The target is the annexin D8-like protein from peanut (Arachis hypogaea).

Target sequence: MEPAERDAAYAKEALEKATPNYYKIIIEIGCTRTSEELLAIKRSCQFLYKHSLEEDVASHTFGDIRRLLVAIVSTYRYEGHVIDESGGILEANIIHQIIEKKDFSNDEIIRILSTRSKKQLCVTFNSFRNIYGSTITKGLVASPSDEYLDAVRTTIRCI

Starting minibinder: SKIKISSLSVEELSDDTKEELKKRVKERQEDYAKILKFEIKNFKRERKAAKKNKSKNKEDVEELKEFYKLAEEQLKDELKIVKRKLKQ

Folding the sequences together gives this model.
Amino acid sequence: MEPAERDAAYAKEALEKATPNYYKIIIEIGCTRTSEELLAIKRSCQFLYKHSLEEDVASHTFGDIRRLLVAIVSTYRYEGHVIDESGGILEANIIHQIIEKKDFSNDEIIRILSTRSKKQLCVTFNSFRNIYGSTITKGLVASPSDEYLDAVRTTIRCI
Amino acid sequence: SKIKISSLSVEELSDDTKEELKKRVKERQEDYAKILKFEIKNFKRERKAAKKNKSKNKEDVEELKEFYKLAEEQLKDELKIVKRKLKQ
């Protein structure tokens, strides 16, 4: 089985079984595959199941976690060399404000996590730790059973 | 799907099952179209922000602007495909 077809089948099974932590499988695929690999997976889903991976995610999920998961698998993450040090500080502050205000439905964290290069996200994460003395994932706690915040933490760990 | 369809007789799996599957496909396409529209708005915003960023050199600004433009264009092309499917 081709790698893209295996990933397509893996994602499909996770969504249909809807097991606890199904989103970790979706996040793993979205965060560790390149845009080219994600495009191949999208084509495999269309061939095998007559809809894209993004369509399946959107139809099996709701609310904030839906926005996060679709963004991760469908958004073209910047993969170039440009790094913005001042942007990393600014975006660390944006994330810190979301945590301080407990404004966890704010879509800015989804936008930052899904569209910045992994190198740029590392700059942001380092800036957050240096400025605020703690990690982002430690601040993303509202309830032990909050599926969306666990998905956001999982996304950060996969970066 | 969140609800597993239990075993049914062959007659019960005919036209009613086909119509339910068509409805689910259309709902998936509608949900996806809404998300594509939202992502297109986000890339428009990112491109505008890159244009206003005077702290980066000119070549880096142009690279980011081009990336966001291409991402927006690809998402718009995808949205056209999904909208066409919704009209069938």

All structures and binding outcomes below were predicted by computer, and none was measured.

## Trial 1: Ile35Val

Under Ile35Val, the predicted affinity of the binder moved upward. Position 35 lies in the binder's first helix, where isoleucine had rested against the target's Arg66 and Val70. Valine kept those contacts and added the target's Arg67. One helical turn along, the binder's Phe38 picked up contacts with Arg67 and Ile110 of the target.

Valine is branched and nonpolar like isoleucine, but one carbon smaller. Losing that bulk may have let this stretch of helix settle more closely onto the target. The variant became the working design.

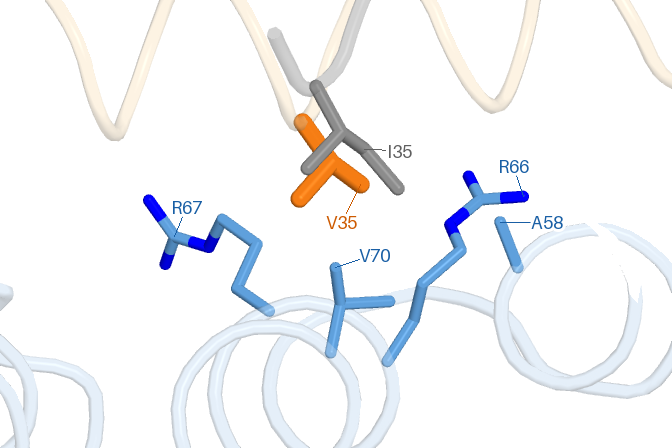
Ile35Val beside the target's Ala58, Arg66, Arg67 and Val70, with the old side chain in gray, the new one in orange and target residues in blue. The close-ups each come from a single predicted structure, whose polar contacts are dashed; a bond that most other predictions lack is treated as absent in the text.

## Trial 2: Leu64Ile

Here Leu64Ile kept predicted binding about steady. Leucine, in the binder's second helix, lay against the target loop residues Tyr78 and Val82, and isoleucine did the same. This patch apparently accepts either branching pattern on a nonpolar side chain of that size. A new hydrogen bond from the binder's Tyr68 to the target's Arg116 brought no clear benefit, and Leu64 stayed.

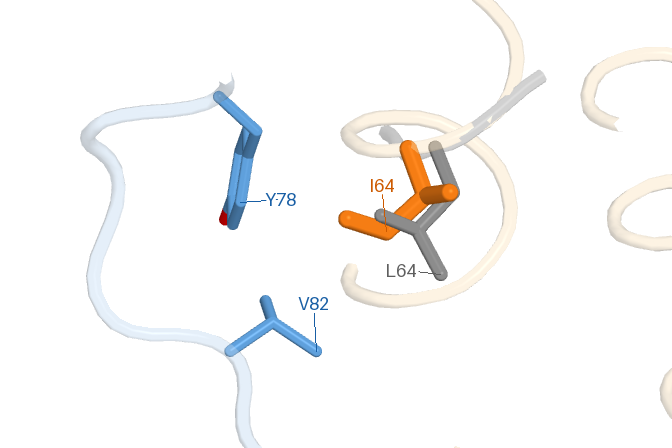
Leu64Ile with the target's Tyr78 and Val82.

## Trial 3: Phe67Met

As far as modelled binding went, Phe67Met was detrimental. From the second helix, phenylalanine had spread across the target's Tyr76, Arg77 and Tyr78, whereas methionine reached only Tyr78. Contacts shifted elsewhere too: the binder's Glu63 lost its hydrogen bond to that tyrosine, and the binder's Lys34 came close to the similarly charged Arg66 of the target.

A broad, rigid ring probably supports this loop better than a slim, flexible chain can, even though both are hydrophobic. Phe67 was retained.

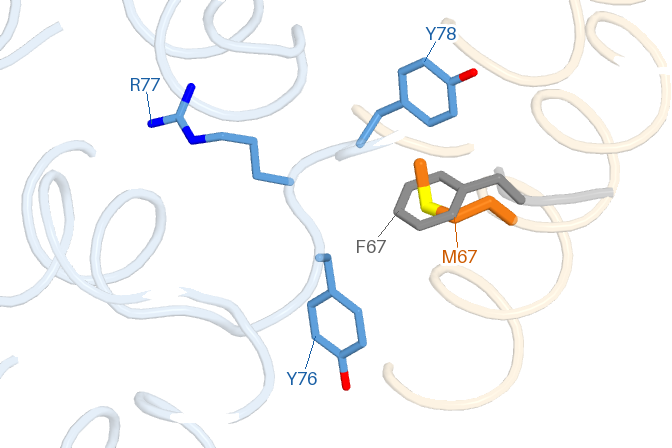
Phe67Met with the target's Tyr76, Arg77 and Tyr78.

## Trial 4: Phe38Leu

The computed interaction of the Phe38Leu variant lost strength against the working design. In the first helix, Phe38 had touched the target's Arg67, Asp107 and Ile110. Leucine only grazed Arg67. The aromatic ring seems to supply the reach and flat surface needed to span these residues, so the working design kept it.

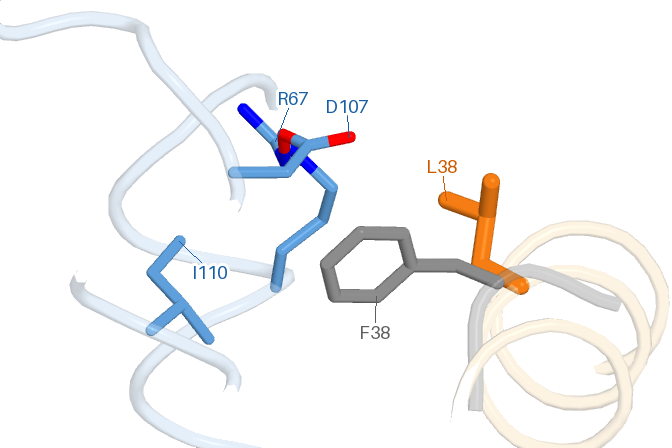
Phe38Leu with the target's Arg67, Asp107 and Ile110.

## Trial 5: Glu63Phe

Placed in the working design, Glu63Phe shifted predicted binding sharply for the worse. Glu63, in the second helix, had both leaned on the target's Tyr78 and formed a hydrogen bond with it. The variant could not be placed reliably on the target, so its contacts are unknown.

A phenylalanine side chain cannot accept that hydrogen bond as a carboxylate does, and it puts a greasy group where a charged one had been. Either could have contributed. The mutation was dropped.

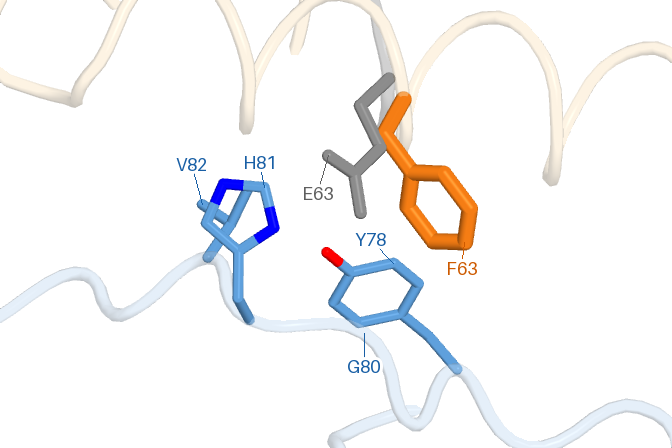
Glu63Phe, with the variant laid onto the earlier design's pose, near the target's Tyr78, Gly80, His81 and Val82.

## Trial 6: Asn42Asp

Under Asn42Asp, the expected affinity fell a long way. Asn42, in the first helix, sat against the target's Arg111. Aspartate stayed in contact but formed no salt bridge, despite its opposite charge. Meanwhile the binder's Phe38 lost touch with the target's Ile110, and the binder's Lys85 lost a salt bridge to the target's Glu55.

These changes do not fully explain so large a drop. One possibility is that a charge here gives up water without finding a well-aligned partner, a cost that is lower for a neutral amide. Asn42 remained.

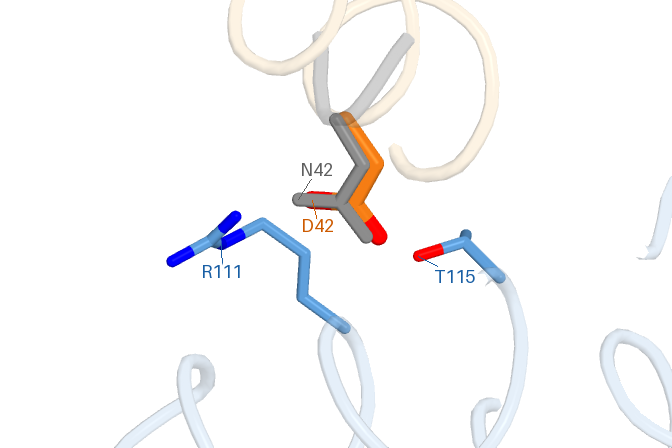
Asn42Asp with the target's Arg111 and Thr115.

## Trial 7: Glu63Leu

Here Glu63Leu greatly lowered predicted binding. As with phenylalanine, no trustworthy bound arrangement emerged to compare with glutamate's hold on the target's Tyr78. Leucine is smaller than phenylalanine, so the bulk of a ring is unlikely to be the whole story. Both replacements remove the charge and the hydrogen-bonding group, which suggests that this position depends on polar chemistry. Glu63 was kept.

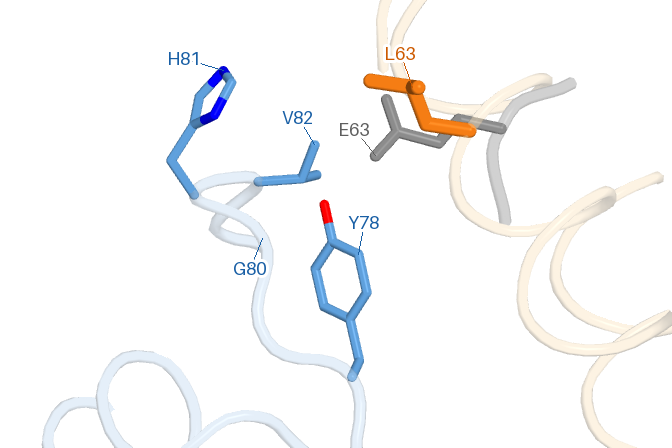
Glu63Leu with the target's Tyr78, Gly80, His81 and Val82.

## Trial 8: Asn42Glu

For modelled binding, Asn42Glu was severely detrimental. Asparagine had rested on the target's Arg111, but the glutamate variant gave no dependable structure of the complex. Acids of different lengths had now both fared badly here, pointing to negative charge as the likely problem. A nearby arginine does not guarantee that an acid will help. The working design kept Asn42.

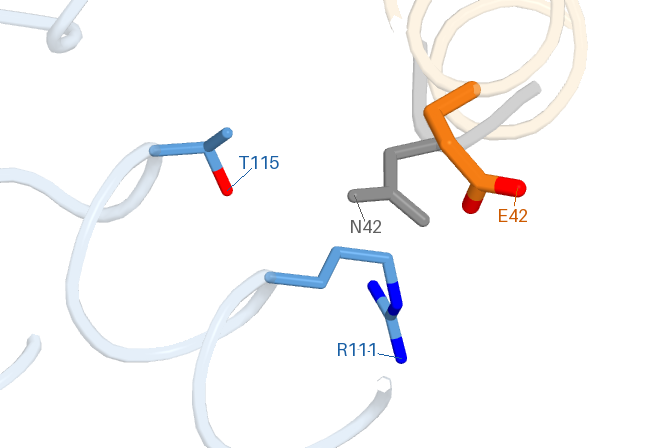
Asn42Glu with the target's Arg111 and Thr115.

## Trial 9: Gln29Asn

The Gln29Asn variant roughly kept the predicted binding strength of the working design. Gln29, in the first helix, only brushed the target's Glu55, and the shorter asparagine made no lasting contact. There was probably little to lose. The binder's Arg45 gained a contact with the target's Arg111, to no evident effect, and the mutation was not carried forward.

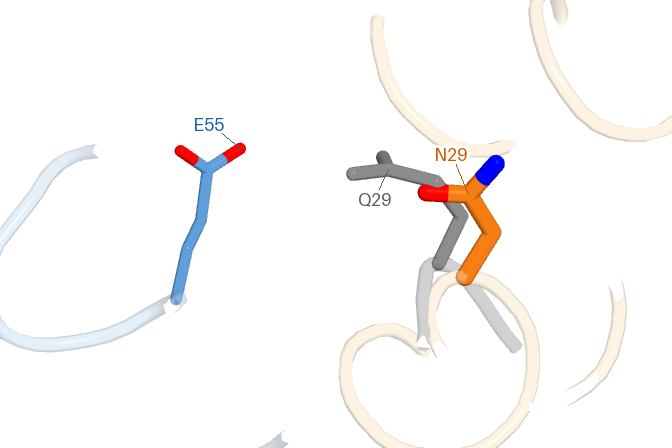
Gln29Asn with the target's Glu55.

## Trial 10: Lys56Tyr

Introduced into the working design, Lys56Tyr left computed binding about where it was. From the loop between the binder's helices, lysine had touched the target's Val82 and Asp84, with a salt bridge to Asp84 and a hydrogen bond to the backbone of Ile83. Tyrosine preserved the packing but neither polar link.

Exposed polar links compete with water and may have been worth little, or new contacts from the binder's Arg28 and Arg45 may have compensated. The salt bridge from the binder's Lys85 to the target's Glu55 also vanished, making it a poor explanation for the earlier Asn42Asp result. Lys56 stayed.

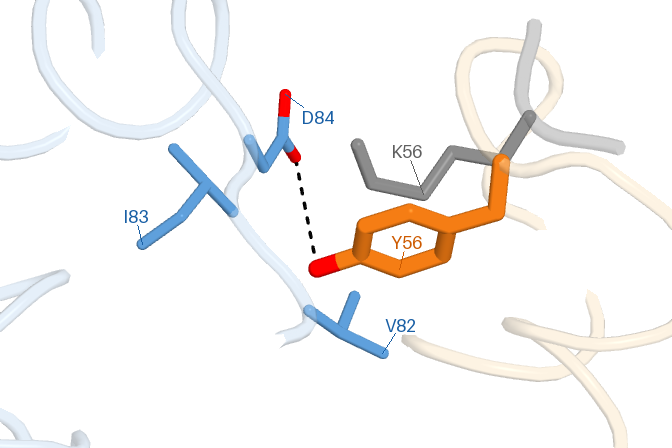
Lys56Tyr with the target's Val82, Ile83 and Asp84.

## Trial 11: Glu46Asp

Under Glu46Asp, predicted affinity rose by a large margin. Glutamate, in the first helix, already formed salt bridges with the target's Arg111 and Arg116. Aspartate maintained them and also nestled against Arg111, while the binder's Lys56 stopped packing against the target's Asp84.

Aspartate carries the same charge on a shorter, less flexible arm. It may fit the space beside these arginines better and give up less freedom on binding, although the contacts alone hardly account for the size of the gain. The variant, carrying Ile35Val/Glu46Asp, became the working design.

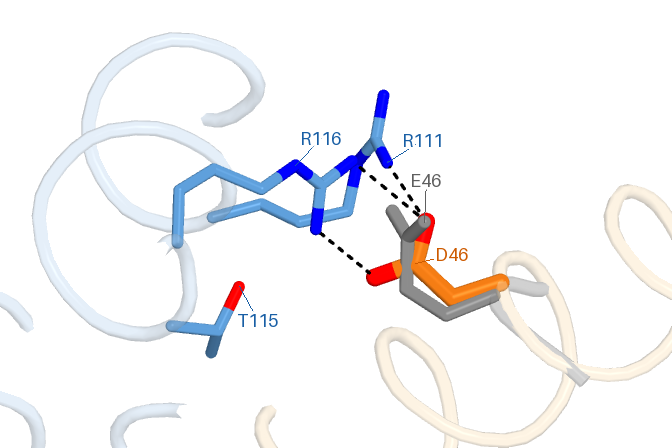
Glu46Asp with the target's Arg111, Thr115 and Arg116.

## Trial 12: Lys51Arg

Here Lys51Arg held expected binding essentially steady. Position 51 lies near the end of the first helix, and neither side chain engaged the target consistently. Exchanging one positive residue for another away from the contact surface presumably gave the target little to notice. Lys51 was retained.

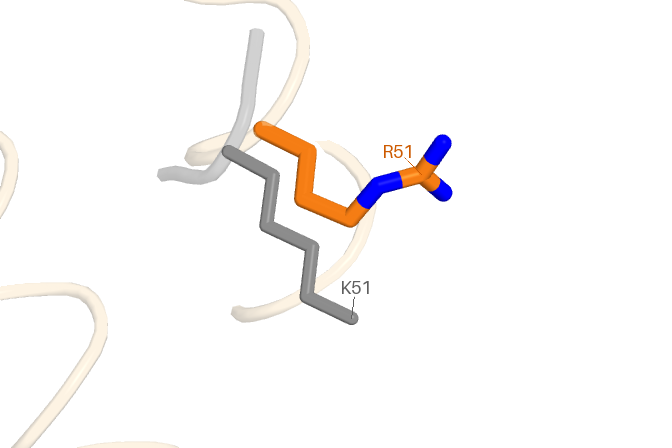
Lys51Arg, with no target residue near enough to be drawn.

## Trial 13: Arg28Val

In terms of predicted binding, Arg28Val was harmful. Arginine had extended from the first helix to the target's Ser59, whereas valine touched the neighboring Ala58 instead. Farther away, the binder's Asp46 lost its packing against the target's Arg111, and the binder's Lys56 regained its packing against the target's Asp84.

A long, polar side chain may suit this surface better than a short, greasy one. Valine is also less inclined to form a helix, so the cause is uncertain. Arg28 stayed.

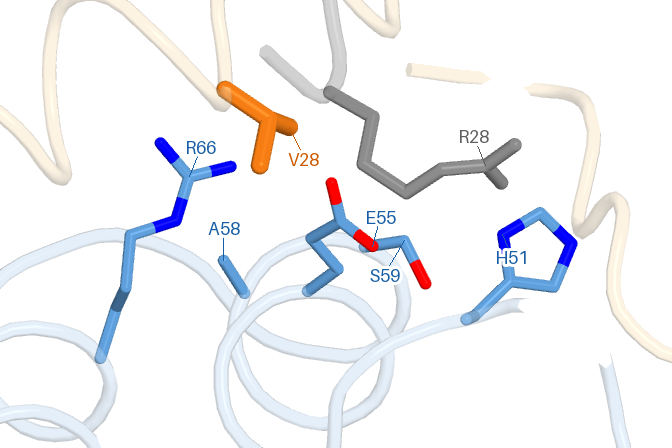
Arg28Val with the target's His51, Glu55, Ala58, Ser59 and Arg66.

## Trial 14: Ser7Asp

The modelled interaction of the Ser7Asp variant was about as strong as that of the working design. Neither residue, in a loop near the binder's N-terminus, made persistent contact with the target. The binder's Asp46 again lost its packing against the target's Arg111, this time without a clear penalty. That contact alone is therefore unlikely to explain the Glu46Asp or Arg28Val results. Ser7 was kept.

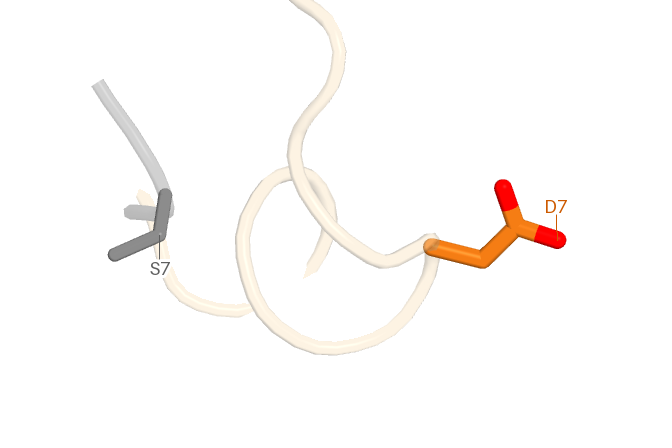
Ser7Asp, with the old binder laid onto the new pose and no target residue close enough to be drawn.

## Trial 15: Ser6Phe

Added to the working design, Ser6Phe left predicted binding much as it was. Serine in this same loop had no regular partner on the target, and phenylalanine found none either, so its extra hydrophobic surface apparently went unused. A close approach between the binder's Glu78 and the target's Glu55 disappeared, but separating those like charges brought no clear gain. The mutation was not adopted.

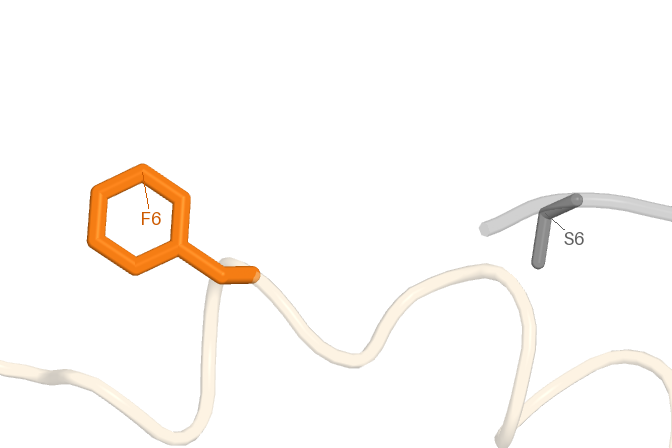
Ser6Phe, with the old binder laid onto the new pose and no target residue within drawing range.

## The resulting design

The best design overall was Ile35Val/Glu46Asp. It was predicted to bind far better than the starting minibinder, and its interface was modelled with confidence.

Final sequence: SKIKISSLSVEELSDDTKEELKKRVKERQEDYAKVLKFEIKNFKRDRKAAKKNKSKNKEDVEELKEFYKLAEEQLKDELKIVKRKLKQ

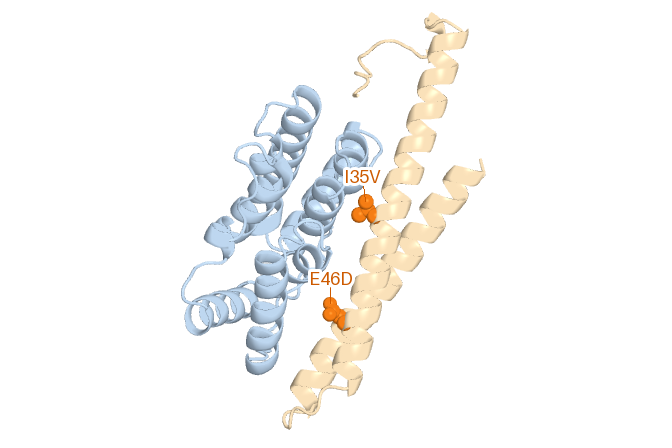
The whole final complex, with the target in pale blue, the binder in pale orange and the Ile35Val/Glu46Asp side chains as orange spheres.

## What this target wants from a binder

Along the binder's first helix, the predictions favor a compact nonpolar valine at position 35, against the target's Arg66 and Val70, and an aromatic ring at 38, spanning the target's Arg67, Asp107 and Ile110. Beside the target's Arg111 they prefer neutral asparagine at binder position 42, with the negative charge placed on a short aspartate at 46, where it also pairs with the target's Arg116. At binder position 28, long, polar arginine is preferred to valine.

On the second helix, they favor phenylalanine at 67, covering the target loop from Tyr76 to Tyr78, and a hydrogen-bonding glutamate at 63. Either leucine or isoleucine suits position 64, against the target's Tyr78 and Val82. The changes tried at binder positions 6, 7, 29, 51 and 56 made little difference.

The predictions argue against acids at 42, hydrophobic replacements at 63, and trading the rings at 38 or 67 for slimmer side chains. Both predicted gains came from keeping the chemistry of an existing contact and shortening its side chain by one carbon.